# Minibinder design against a Microbulbifer transglycosylase SLT domain-containing protein

Target sequence: MYQESNFDPKARSWVGAQGLMQVMPDTGKQVGETDLYDPQTSIRAGAKYMQWLHAKFEDKGITPDNMMWFTLASYNAGLGHVYDAQNLAETKGWDRNIWFDNVERAMLLLSDPQYYKKAQYGYARGQEPVDYVRKIEARFRSFVSLLEAQQRQSPSES

Starting minibinder: DEKKRNELQFKTIYLAYLVVKLEGVIEELKKAEEGKEELLEMAKALYEAIQETTPSILKLAREMQ

All structures and binding outcomes described here were computed, and none was measured.

## The first helix and its edges

The first candidate changed binder phenylalanine 10 to tyrosine and was far inferior to the starting design by the score. Phe10 had rested against target Met50, Gln51 and His54, whereas tyrosine found no lasting partner. The binder shifted, separating its Gln9 from target Met68 and its Ile13 from target Ile136. The added hydroxyl was apparently hard to accommodate in this setting.

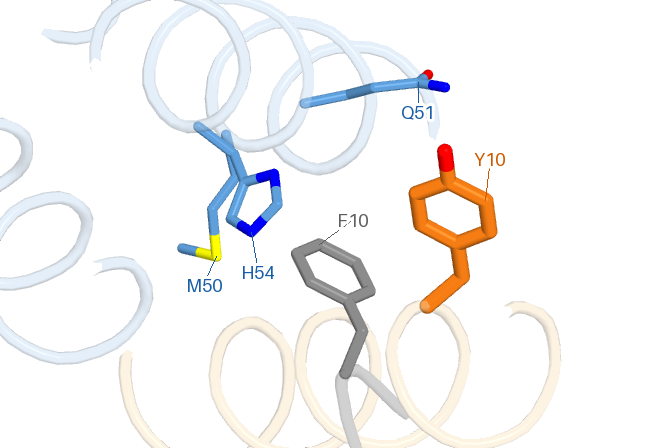
Binder phenylalanine 10 (gray, old) to tyrosine (orange, new), with target Met50, Gln51 and His54 in blue. Throughout, dashed lines are the polar contacts of just the one model drawn; the text goes by what most predictions agree on, which may be fewer bonds.

Changing binder lysine 21 to leucine brought a large predicted loss. Lys21 had made no consistent contact, and the leucine variant could not be placed reliably on the target, so the contacts left this result unexplained.

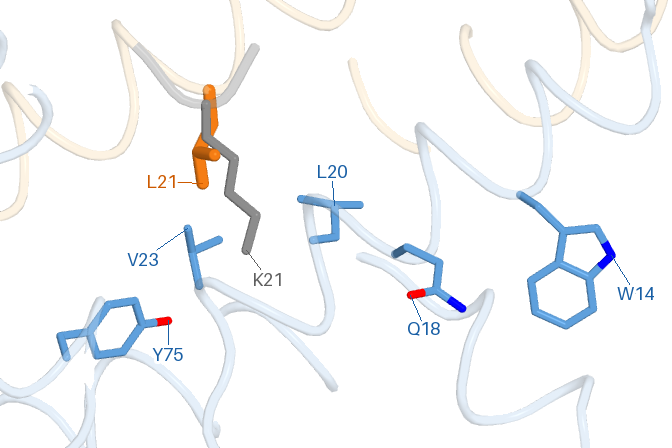
Binder lysine 21 to leucine, with target Trp14, Gln18, Leu20, Val23 and Tyr75.

## The second helix and the target's Pro39 to His54 surface

Editing binder glutamate 41 to glycine left predicted binding about the same. Both residues only grazed target Pro39 from the second helix. Although the binder moved, the acidic side chain seemed to have contributed little.

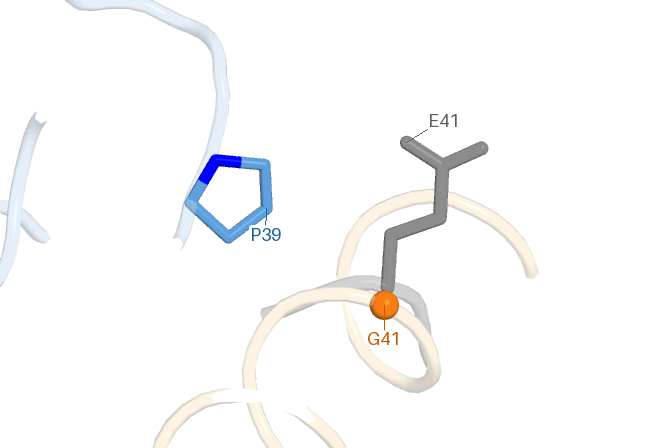
Binder glutamate 41 to glycine, beside target Pro39.

The next candidate, binder leucine 46 to valine, was level with the starting design by the score. The shorter hydrophobic side chain still reached target Ile43, which may have been enough. Binder Val20 lost contact with target Arg139 at no evident cost.

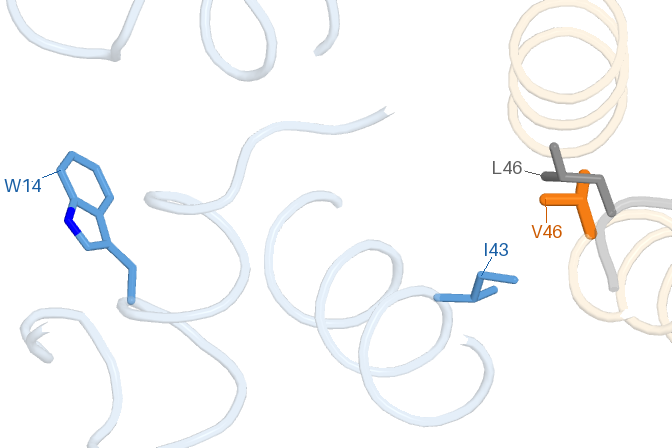
Binder leucine 46 to valine, with target Trp14 and Ile43.

Changing binder phenylalanine 10 to leucine was predicted to weaken binding. Leucine held on to target His54 but gave up Met50 and Gln51, and binder Gln65 parted from target Gln151. The broad aromatic ring probably covered this helical surface better than a smaller aliphatic group could.

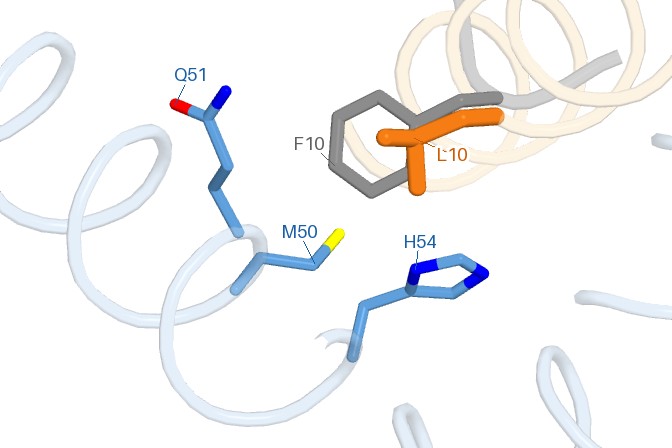
Binder phenylalanine 10 to leucine, with target Met50, Gln51 and His54.

The edit of binder glutamate 41 to methionine made no appreciable difference to the score. Methionine settled against target Pro39, which glutamate had only brushed, but extra nonpolar contact at this edge appeared to be worth little.

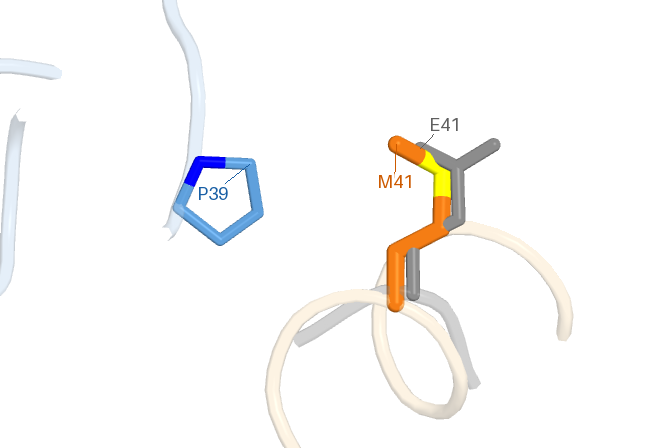
Binder glutamate 41 to methionine, beside target Pro39.

On changing binder alanine 49 to tyrosine, the modelled interface deteriorated sharply. Tyrosine pressed against target Ile43, which alanine had scarcely reached, and the binder shifted. Binder Gln9 traded its hydrogen bond to target Asp65 for bonds to His54 and the Pro64 backbone. Binder Phe10 moved from target His54 to Ala47, and binder Ile13 lost target Ile136. Bulk on the second helix probably unseated the first. The starting sequence remained the best design so far.

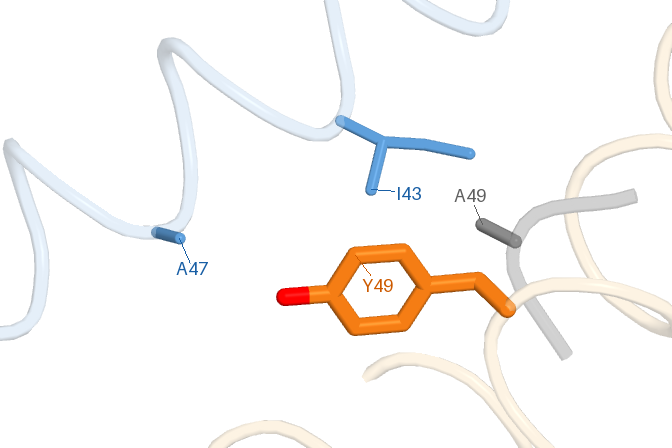
Binder alanine 49 to tyrosine, with target Ile43 and Ala47.

## The patch around target Leu20

Changing binder lysine 21 to threonine produced a predicted gain. Where lysine had lacked a steady partner, threonine lightly touched target Leu20 and Met21, and binder Met42 gained contact with target Ala17. A short, uncharged side chain may have let this largely nonpolar patch fit more closely than either lysine or the bulkier leucine allowed. This became the best design so far, and Thr21 was carried forward.

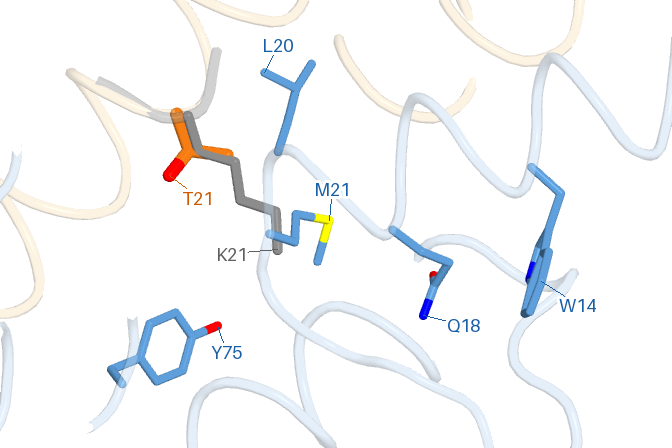
Binder lysine 21 to threonine, with target Trp14, Gln18, Leu20, Met21 and Tyr75.

On that background, binder methionine 42 to alanine was predicted to diminish binding. Met42 had spanned target Ala17, Pro39 and Ile43, while alanine only skimmed Pro39. Binder Thr21 packed more fully against target Leu20, but this apparently could not replace methionine's long hydrophobic reach.

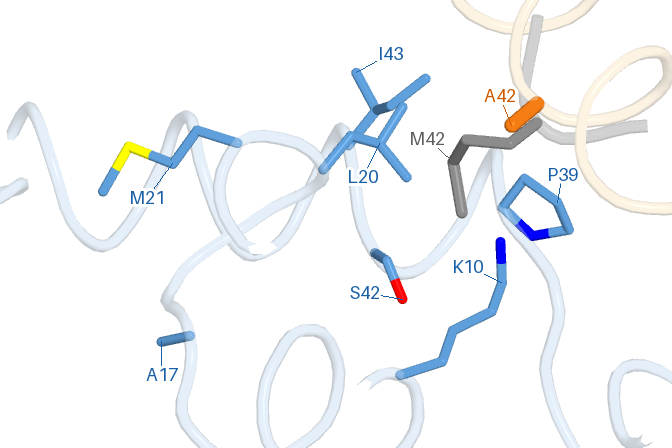
Binder methionine 42 to alanine, with target residues including Ala17, Leu20, Pro39 and Ile43.

## The central helical face and the Gln40 rim

The edit of binder valine 20 to serine gave a large predicted loss. From the first helix, valine had nestled against target Lys135, Ile136 and Arg139, of which serine retained only Arg139. Lysine and arginine have long hydrocarbon stems beneath their charges, so this site probably suited a nonpolar branch better than a small hydroxyl.

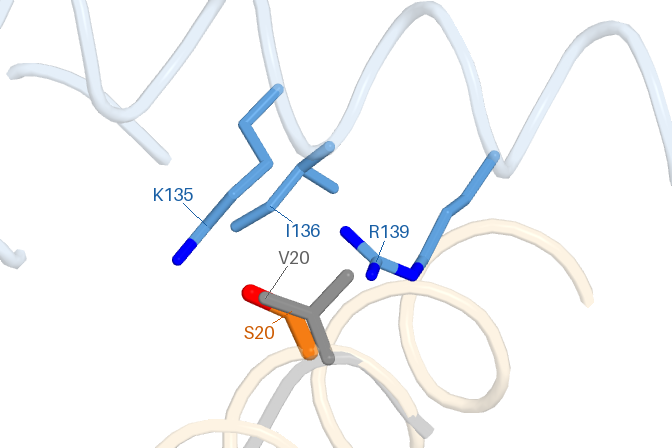
Binder valine 20 to serine, with target Lys135, Ile136 and Arg139.

Changing binder glutamate 48 to aspartate left the score essentially unchanged. The shorter acid lost a hydrogen bond to target Gln40, and binder Gln9, Met42 and Gln65 lost packing against target Pro64, Ala17 and Gln151, respectively. The bond seemed dispensable, perhaps because water competes well for polar groups at a rim.

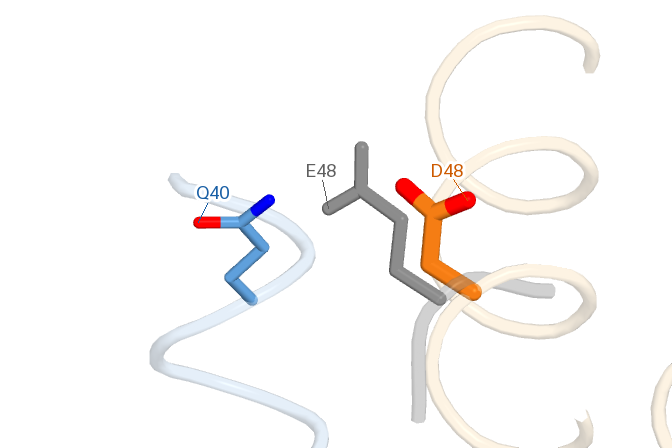
Binder glutamate 48 to aspartate, beside target Gln40.

The candidate changing binder alanine 16 to glutamate was far inferior to the best design so far by the score. Alanine had sat against target Arg139, Phe140 and Phe143. Glutamate exchanged Phe143 for Ile136 and formed no salt bridge with Arg139. Binder Thr12 and Ile57 picked up target Phe143, but binder Gln9 lost target Phe140, and binder Ile13 lost target Trp69 and Ile136. Crowding a charge into this snug, aromatic site probably disturbed the neighbouring packing.

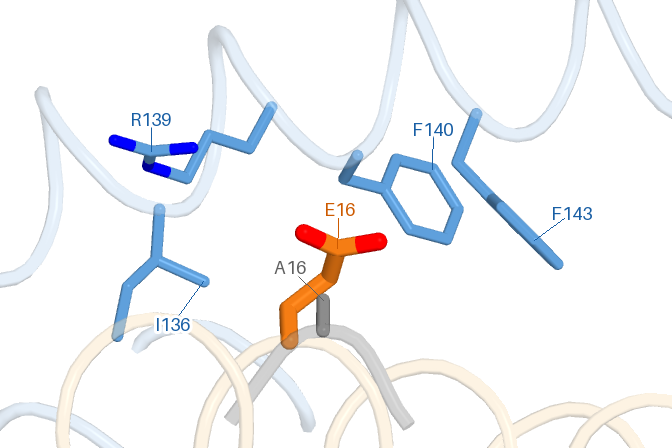
Binder alanine 16 to glutamate, with target Ile136, Arg139, Phe140 and Phe143.

Editing binder tyrosine 17 to isoleucine was predicted to weaken binding greatly. Tyr17 had lain against target Met50, Tyr75 and Ile136 and hydrogen-bonded to Tyr75. Isoleucine kept Met50 and Ile136 and added Leu72, while binder Thr12 gained target Phe143. All contact with target Tyr75 vanished, however, suggesting that the ring, its hydroxyl or both mattered.

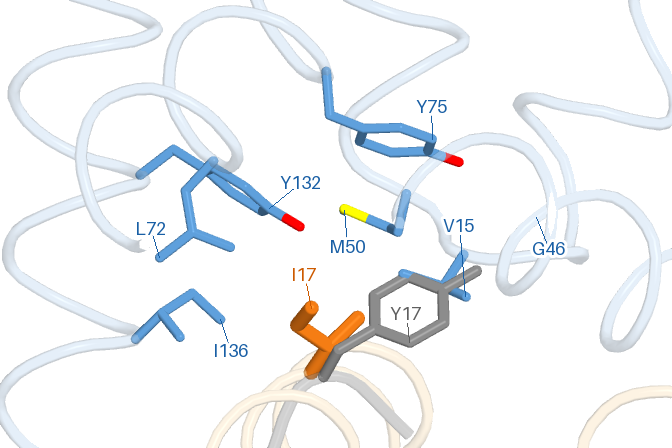
Binder tyrosine 17 to isoleucine, with target residues including Met50, Leu72, Tyr75 and Ile136.

With the edit of binder isoleucine 13 to valine, the modelled interface improved. Valine stayed among target Met68, Trp69, Leu72 and Phe140 but no longer reached Ile136. Binder Asn6 replaced Gln9 against target Pro64, and binder Glu48 lost its hydrogen bond to target Gln40. The contacts alone did not explain the gain, though removing a carbon may have eased crowding in this hydrophobic pocket. Val13 joined Thr21 in the best design so far.

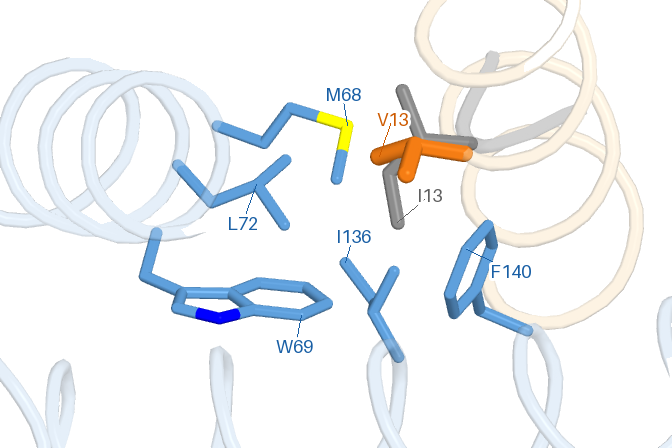
Binder isoleucine 13 to valine, with target Met68, Trp69, Leu72, Ile136 and Phe140.

## The flanks of the interface

Changing binder leucine 39 to isoleucine was neutral by the score. This second-helix position switched from target Ala17 to Trp14. Binder Glu28 also gained target Trp14 and binder Met42 gained target Leu20, while binder Thr21 and Met42 both lost target Met21. These exchanges plausibly cancelled out, and Leu39 was kept.

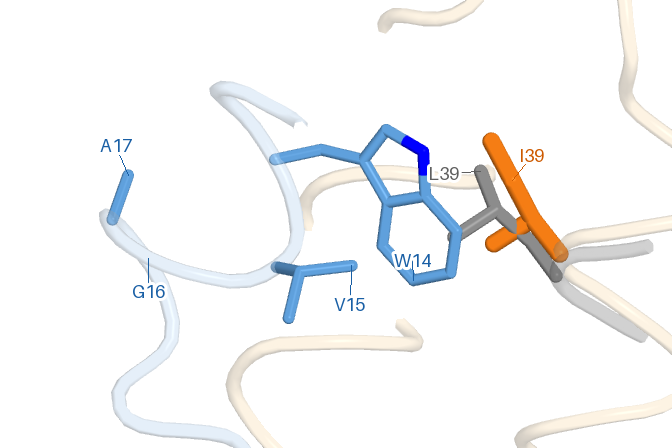
Binder leucine 39 to isoleucine, with target Trp14, Val15, Gly16 and Ala17.

Binder phenylalanine 10 to tyrosine, now tried alongside Val13 and Thr21, left predicted binding about the same. Here Phe10 had contacted target Gln51 and His54. Tyrosine hydrogen-bonded to the Gln51 backbone and leaned on target His54 and Met68, while binder Thr21 and Met42 lost target Met21. Finding a polar partner may have made the once costly edit tolerable, but it was not adopted.

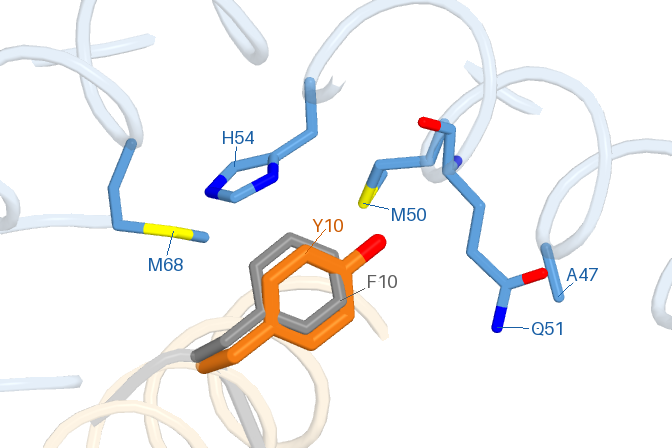
Binder phenylalanine 10 to tyrosine, with target Ala47, Met50, Gln51, His54 and Met68.

Editing binder glutamate 41 to alanine gave neither a predicted gain nor a loss, and Glu41 stayed. Both side chains made only glancing contact with target Pro39, consistent with the tolerance seen for glycine and methionine.

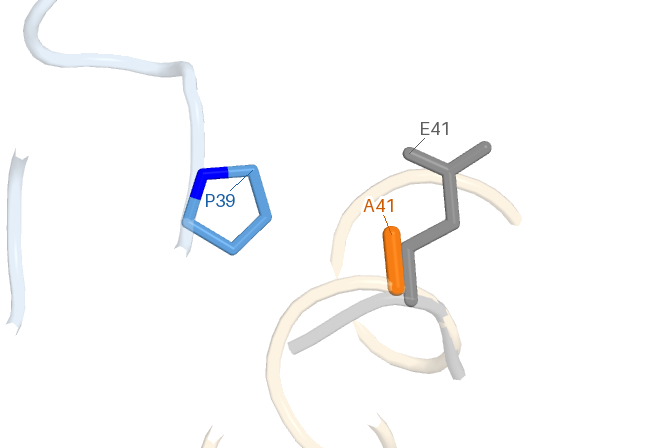
Binder glutamate 41 to alanine, beside target Pro39.

## The interface as a whole

The best design overall combined lysine 21 to threonine with isoleucine 13 to valine. It was far superior to the start by the score, and its interface was predicted with confidence.

Final minibinder: DEKKRNELQFKTVYLAYLVVTLEGVIEELKKAEEGKEELLEMAKALYEAIQETTPSILKLAREMQ

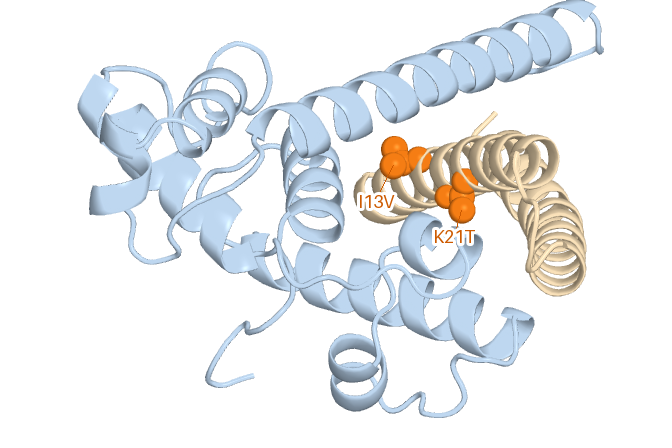
The final complex, with the target pale blue, the binder pale orange and the changed side chains, Val13 and Thr21, as orange spheres.

The predictions favored a largely hydrophobic first helix as the binder's main contact surface. Position 13 did best with compact valine in the pocket formed by target Met68, Trp69, Leu72 and Phe140. Binder position 16 suited small alanine, position 17 a tyrosine bonded to target Tyr75, and position 20 a nonpolar branch beside target Ile136. An aromatic ring was preferred at binder position 10, most dependably phenylalanine, and short, neutral threonine at 21. The hydrogen bond from binder Gln9 to target Asp65 and the salt bridge from binder Glu23 to target Arg139 remained in the final model, although neither was tested directly.

On the binder's second helix, the predictions favored a long hydrophobic residue at 42, reaching target Pro39 and Ile43. Binder positions 39, 46 and 48 tolerated conservative edits, and 41 accepted every replacement tried. The changes to avoid, by the same predictions, were leucine at 10 or 21, a bulky acid at 16, loss of the phenol at 17, a small polar residue at 20, truncation at 42 and a large ring at 49.